# Fitting a minibinder to a VOC domain protein

A tryptophan sits in a loop of the target, a VOC domain-containing protein from Actinomycetes, beside a helix bearing a methionine and several charged residues. A 64-residue minibinder addressed this site with two helices. All structures and binding outcomes here were computed predictions, not measurements.

Target sequence: MAGGRDPRTRLDALARRRQRMTVRGIDHVGVTVPDLDAATEFFARAFGAEVLYDTLPRAHGPKGGWATERRLGVPQGTAEVAVRMLRLPNGPGIELFEFSGPRQGGAALPCDLGWQHVALYVDDLDEALRMVMEAGGVWLSEPVPLPGPEAGERNRFAYCRTPWGGTVELLTYPDAQPYEKETDQRRWRP

Starting binder: MARKRLTPATLRRYRRLARSFRDAVAGMSPAQKRRMMRYLIRIMVPPGNRAHPRALRRAIEAEL

Computed backbone of the complex, before any changes:
């Protein structure tokens, strides 16, 4: 009898091959902010965010030094002042970082290379824009139709900015989107 | 008759909104600016209090 043909071993091998698809989705988005407590208040008032936990409470003092600098790829002398995980009503977390150090640039514009924006799905776009602006965010434009493969009579979006200049997209698409006729794949939805 | 009063905090908020609006509509036609002002006032002001729409409108017009 040939050894090594255990049915459980074969099933484990098949499961491992399927597990080779290593990315399962966005776990969270990191955001550097000038004041972690003020940013927490903004996300709470604008989007209903809640504090899940503090990774680095401000009271513990800054976390810096060579190991931190290498791990994060930040300039020498940079320290984490506070780090906090927020949760939205649904979807990935938002991780807030406040840094101190000799070098820190202002908020990137959407045309700068890097992560450009985060998009938040909302049911009522007018209400969501109102909440952002009441919380201290920056209005950029009225809602406009989603384009091309995302288009629909009630499918709309608007960009806005956080008080520190981060770009946020608010969108809603209650109508079927044209791309759905071209593929069986679907966007992740909250 | 109960009247809802504008607080100094509300007026400061309307001034900030007005500056953000001014920047957002820079370069638009007067007709487009009026349409966007009506939109902003409609979404930002509580229903049923006419003093608030007037105060926000005045703040916007002062920035334009």
């Amino acid at each position: 009898m040939a050894g090594g043909r255990d049915p459980r071993t074969r099933l484990d091998a098949l499961a491992r091959r399927r597990q080779r698809m290593t990315v399962r989705g966005i776990d969270h988005v990191g955001v550097t902010v000038p004041d972690l407590d003020a940013a927490t208040e903004f996300f709470a008032r604008a989007f209903g965010a809640e504090v899940l936990y503090d990774t680095l409470p401000r009271a513990h003092g800054p976390k810096g030094g060579w190991a931190t600098e290498r791990r994060l790829g930040v300039p020498q002398g940079t320290a984490e002042v506070a780090v906090r995980m927020l949760r939205l009503p649904n979807g990935p977390g938002i991780e807030l970082f406040e840094f101190s150090g000799p070098r820190q640039g202002g908020a990137a514009l959407p045309c700068d290379l890097g992560w450009q924006h985060v998009a938040l799905y909302v049911d009522d776009l007018d209400e969501a824009l109102r909440m952002v602006m009441e919380a201290g965010g920056v209005w950029l434009s009225e809602p406009v139709p989603l384009p091309g493969p995302e288009a629909g009579e009630r499918n709309r979006f608007a960009y806005c900015r956080t008080p520190w200049g981060g770009t946020v997209e608010l969108l809603t698409y209650p109508d079927a989107q044209p791309y759905e006729k071209e593929t069986d794949q679907r966007r992740w939805r909250p | 008759m109960a009247r809802k009063r504008l607080t100094p905090a509300t007026l400061r908020r309307y001034r900030r909104l007005a500056r953000s609006f001014r920047d957002a509509v820079a370069g638009m036609s007067p007709a487009q600016k009026r349409r966007m002002m009506r939109y902003l006032i409609r979404i930002m002001v509580p229903p049923g209090n006419r003093a608030h729409p007037r105060a926000l409108r005045r703040a916007i017009e002062a920035e334009l």

Residues numbered 126 to 143 belong to the target, and lower numbers to the binder. Each step was compared with the parent, the best design so far, and only improvements were carried forward.

## Step 1: I43R

I43, in helix 2, packed against the target's D126. Adding I43R was predicted to make binding weaker. No reliable pose emerged, suggesting that nonpolar packing suited this spot better than a long, charged side chain.

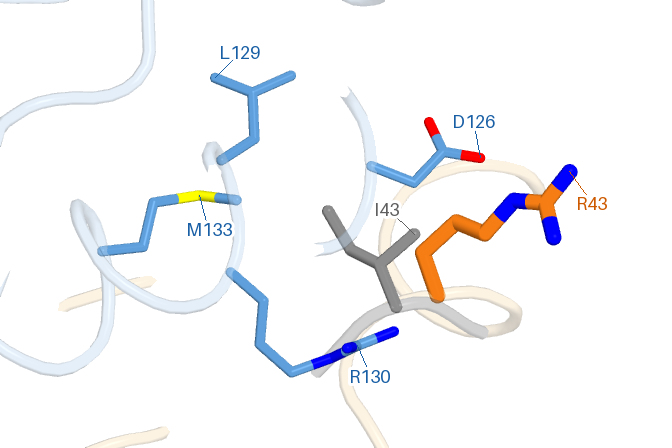
I43R near target D126, L129, R130 and M133, with the old side chain gray, the new one orange and target residues blue. Only one of the repeated predictions is pictured each time, with dashes for its possible hydrogen bonds; the text follows the consensus of the predictions, so the two can differ.

## Step 2: Y39K

Y39, in helix 2, hydrogen-bonded to D126 and lay against D126, E142 and P143. With Y39K, predicted binding went up, giving a new parent. The pose shifted: K39 took over from R35 in a salt bridge with E142, and I43 reached R130 and W139. The charge pairing or the new seating may have been responsible.

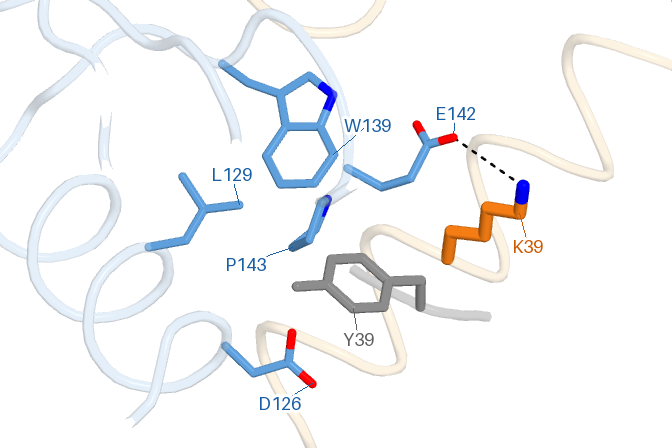
Y39K near target D126, W139, E142 and P143.

## Step 3: R13Y

R13, in helix 1, rested against E134. The R13Y change hurt predicted binding. The binder's placement became uncertain, perhaps because a positive charge beside the glutamate was gone.

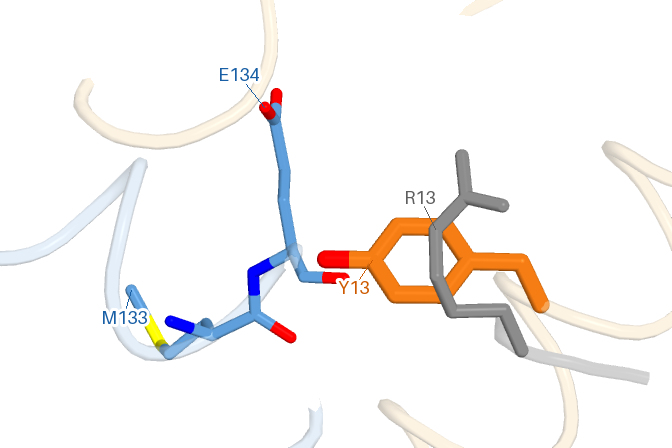
R13Y near target M133 and E134.

## Step 4: M36Q and M44W

In helix 2, M36 touched E142, and M44 touched R130 and M133. In this binder, M36Q with M44W greatly reduced predicted binding. No dependable pose remained. Either glutamine's polarity or tryptophan's bulk could have spoiled the fit.

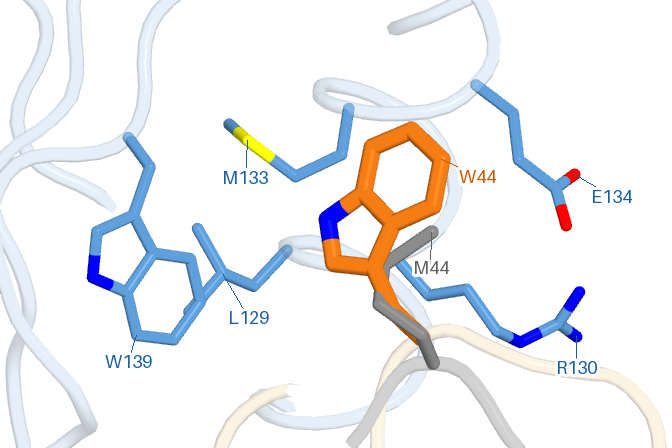
M44W, laid onto the parent's pose, near target R130, M133 and E134.

## Step 5: R42K

R42, in helix 2, formed a salt bridge with D126. For R42K, the model expected binding to hold, and the parent stayed. Lysine made no lasting target contact, so the bridge seemed dispensable here.

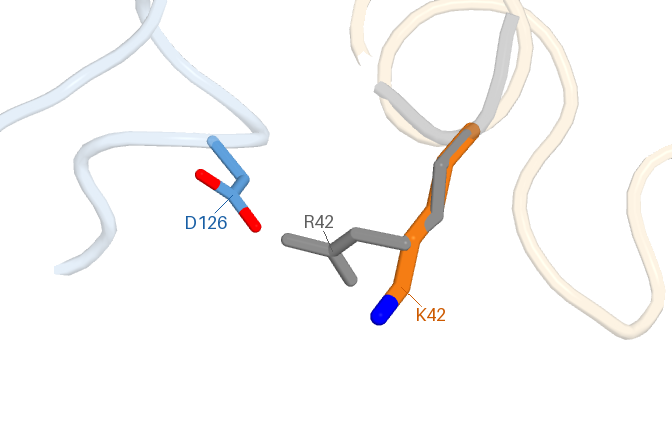
R42K near target D126.

## Step 6: F21Q and L40N

F21 of helix 1 and L40 of helix 2 both packed against W139. With F21Q and L40N, the binder was predicted to bind far less avidly. It had no convincing pose. Polar amides probably covered the tryptophan ring poorly, though their separate effects were unknown.

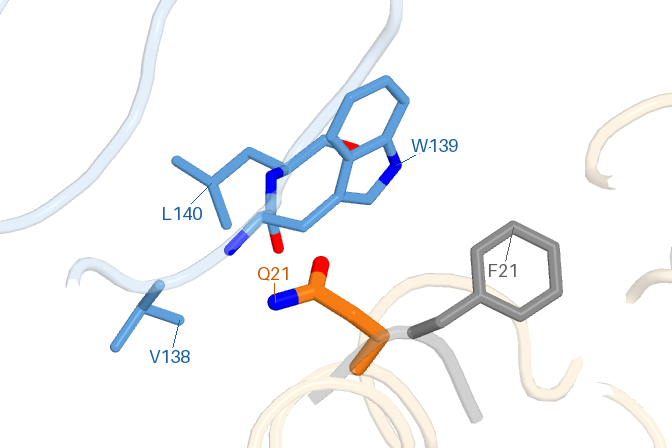
F21Q, laid onto the parent's pose, near target V138, W139 and L140.

## Step 7: S20W and K39Y

S20, in helix 1, hydrogen-bonded to the W139 backbone, while K39 paired with E142. Adding S20W and K39Y was expected to weaken binding. The pose was unresolved. Tryptophan may have crowded the loop, but the lysine's salt bridge was removed too.

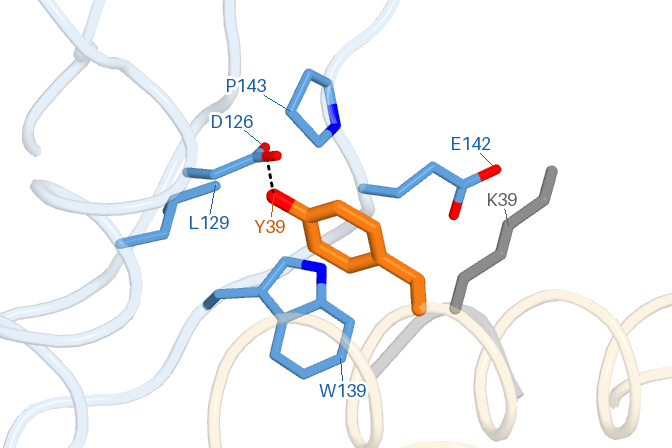
K39Y near target D126, W139, E142 and P143.

## Step 8: S20A and N49Y

S20 bonded to the W139 backbone, and N49, in a binder loop, grazed R130. With S20A and N49Y, predicted binding went down sharply. No trustworthy pose was found. Losing the serine hydroxyl was a plausible cause, as was the added ring.

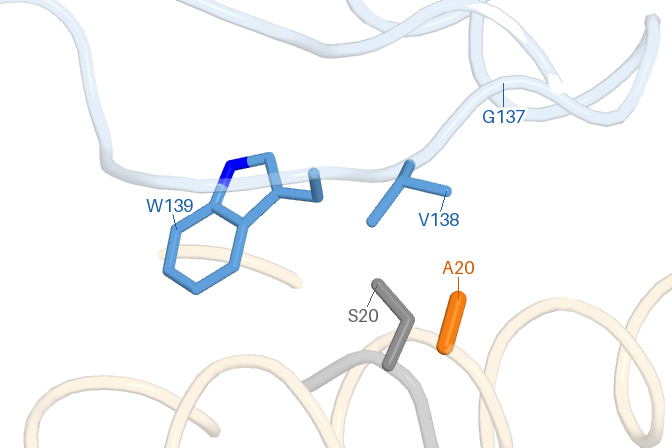
S20A near target G137, V138 and W139.

## Step 9: L17F, A24T and K39Y

In helix 1, L17 touched M133 and A24 touched L140; in helix 2, K39 paired with E142. The combination of L17F, A24T and K39Y helped predicted binding and became the parent.

The pose shifted. F17 covered M133 and E134, and T24 added a hydrogen bond to the W139 backbone. Y39 bonded to D126 and packed from L129 across to P143. R13 and R35 formed salt bridges with E134 and E142, and R16 bonded to the M133 backbone, although S20 lost its hydrogen bond. Broader packing and new polar contacts probably helped, but no single mutation could be credited.

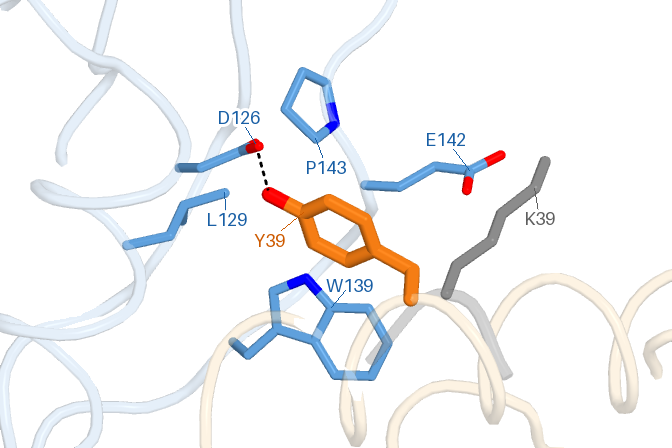
K39Y near target D126, L129, W139, E142 and P143.

## Step 10: S20N

S20 now only brushed M133, V138 and W139. In this binder, S20N boosted predicted binding and was kept. Asparagine packed against those residues and restored the bond to the W139 backbone, while L40 moved from W139 to M133. The longer polar side chain apparently spanned a gap that serine no longer could.

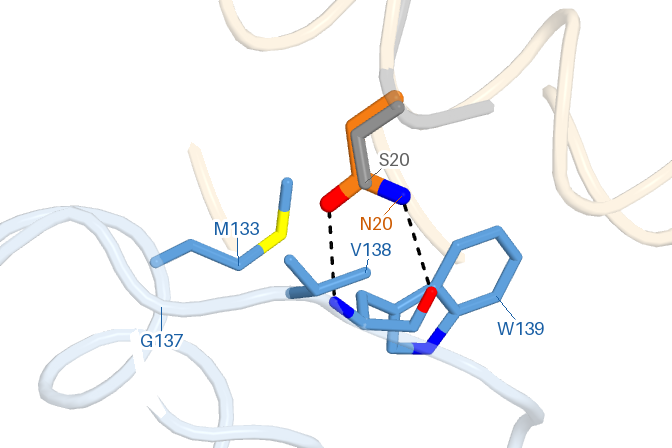
S20N near target M133, V138 and W139.

## Step 11: N49E

N49, in its loop, had no persistent target contact. For N49E, the model expected binding to stay about level, so the parent stood. Glutamate likewise found no partner, which probably explained its indifference, although F17 slipped off E134.

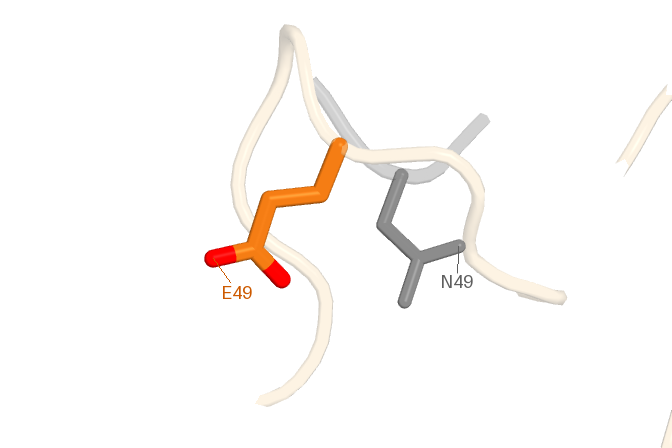
N49E, with no target residue close enough to draw.

## Step 12: M28A and V45S

The binder's loop residues M28 and V45 made no regular contact with the target. With M28A and V45S, the binder was predicted to bind more avidly, and both were kept. Neither new residue engaged the target; L40 regained W139 and M36 left E142. The contacts did not explain the gain.

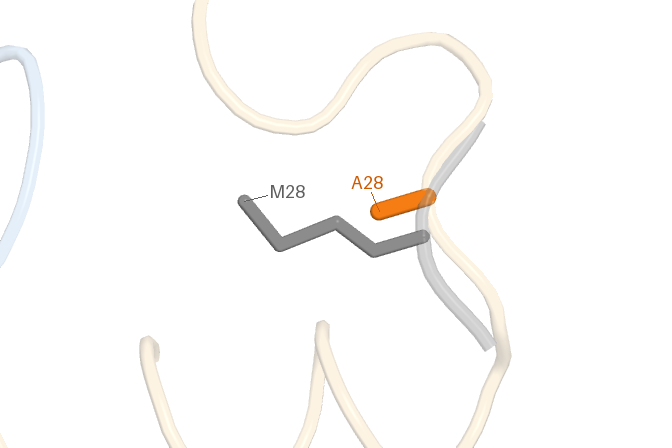
M28A, with no target residue close enough to draw.

## Step 13: Q32Y and N49E

Neither Q32, in helix 2, nor N49 held a target contact. Adding Q32Y and N49E was predicted to tighten binding, making a new parent. Y32 stayed clear and E49 just grazed R130. Loop residue P46 met R130 and M36 returned to E142, while Y39 left L129 and L40 left W139. Attraction between E49 and R130 might have contributed, but N49E alone had been neutral in an earlier parent, so the cause remained unclear.

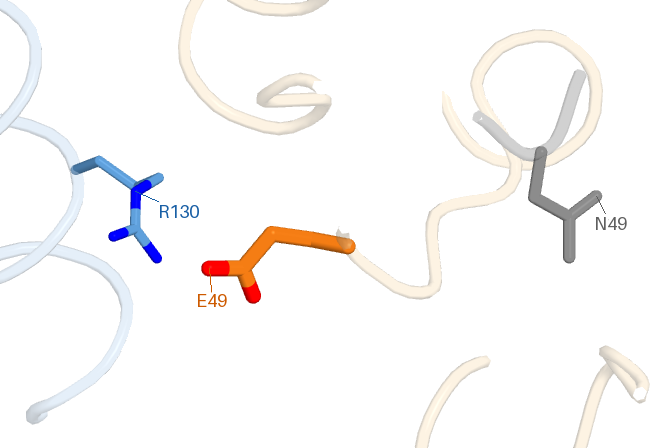
N49E near target R130, with the old binder laid onto the new pose.

## Step 14: I43K

I43 lay against D126. With I43K, predicted binding went down steeply. K43 formed a salt bridge with D126, but the R42–D126 and R13–E134 bridges disappeared and M44 slid from E134 toward L129. As with arginine in step 1, a long cation seemed to disturb the fit, even with an acid available.

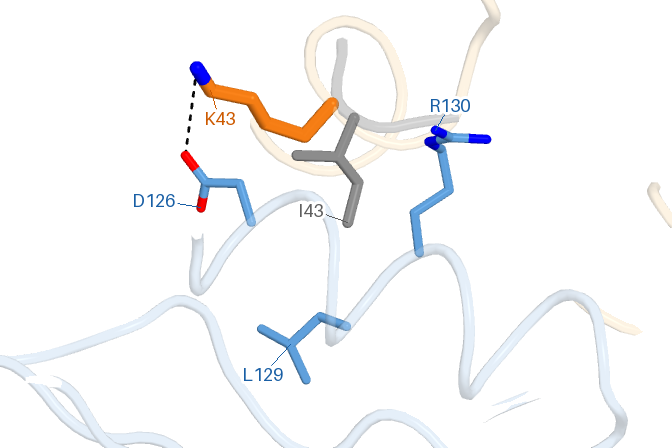
I43K near target D126, L129 and R130.

## Step 15: F17I and N20M

F17 covered M133 and E134, while N20 packed along the target loop and bonded to the W139 backbone. The change to F17I and N20M hurt predicted binding. I17 scarcely reached M133, M20 kept the packing without the hydrogen bond, and R13 lost its salt bridge. I43 gained contact with M133, but this apparently did not compensate.

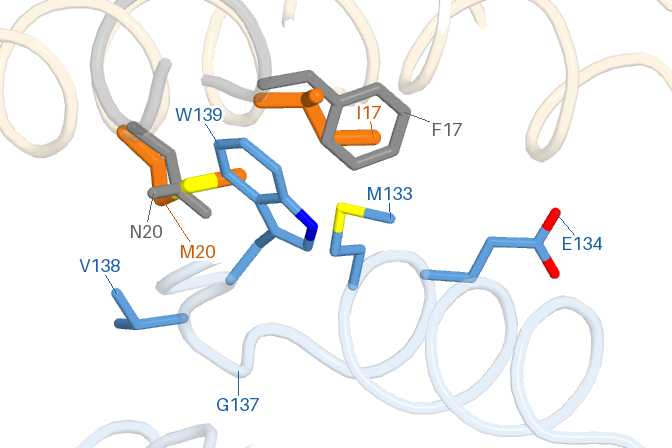
F17I and N20M near target M133, E134, V138 and W139.

## Step 16: F17S and M36Y

F17 lay over M133 and E134, and M36 against W139 and E142. In this binder, F17S with M36Y severely reduced predicted binding. No credible pose survived. Serine may have left M133 uncovered, or tyrosine may have been too rigid for the methionine's place.

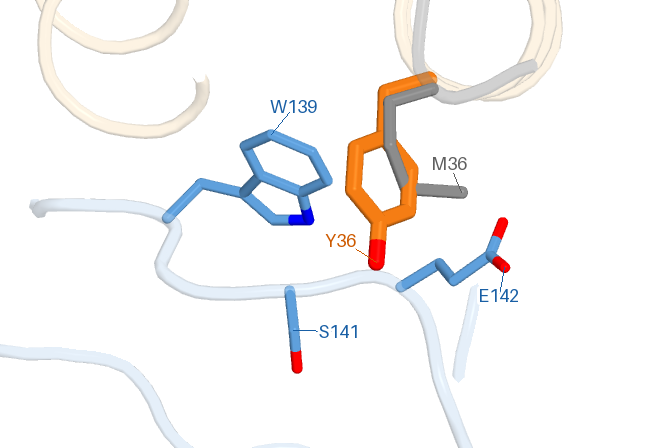
M36Y near target W139, S141 and E142.

## Step 17: R16W and M44E

R16, in helix 1, bonded to the M133 backbone, and M44 packed against R130, M133 and E134. For R16W with M44E, the model expected binding to fall sharply. W16 lay along G136 to V138, and E44 sat close to the similarly charged E134. F17 lost its packing with E134, and N20 with W139. Repulsion was a likely contributor, though the lost R16 bond could also have mattered.

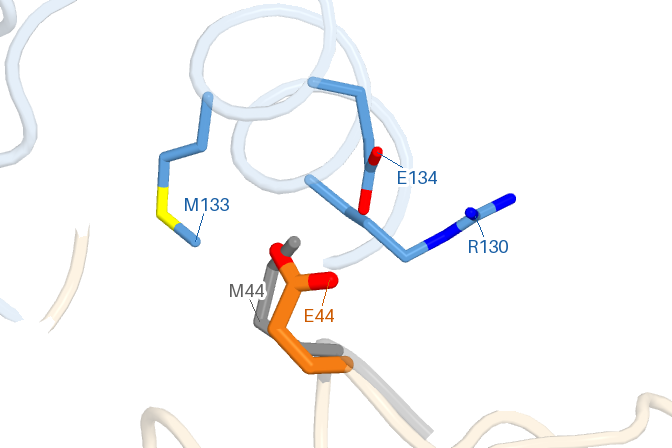
M44E near target R130, M133 and E134.

## What the target wants

The best design came from step 13 and carried L17F, S20N, A24T, M28A, Q32Y, V45S and N49E, with tyrosine restored at position 39. Its modelled interface was confident, and its predicted binding far exceeded that of the start.

Final binder: MARKRLTPATLRRYRRFARNFRDTVAGASPAYKRRMMRYLIRIMSPPGERAHPRALRRAIEAEL

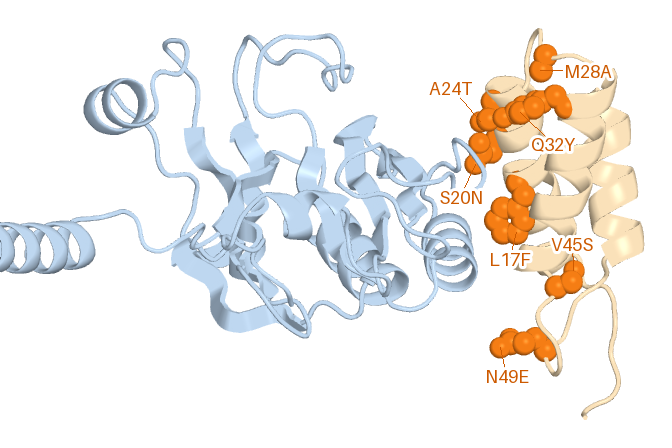
The final complex, with the target pale blue, the binder pale orange and side chains that differ from the start as orange spheres.

The predictions favored nonpolar cover for the target's W139 and M133, supplied by binder F17, F21, M36, L40 and M44. Beside this, they favored compact polar side chains, N20 and T24, bonding to the W139 backbone, with S20N the clearest single gain in that region. At the edges, R13 faced E134, R35 faced E142, and R16 reached the M133 backbone. Position 39 accepted lysine or tyrosine depending on its surroundings, and position 42 accepted either arginine or lysine.

The predictions disfavored replacing I43 with a positive residue, or R13 with tyrosine. Less certainly, because these mutations came in pairs, they argued against polar or bulky replacements in the nonpolar patch, losing the hydrogen-bonding side chain at position 20, and placing an acid at position 44 beside the target's E134.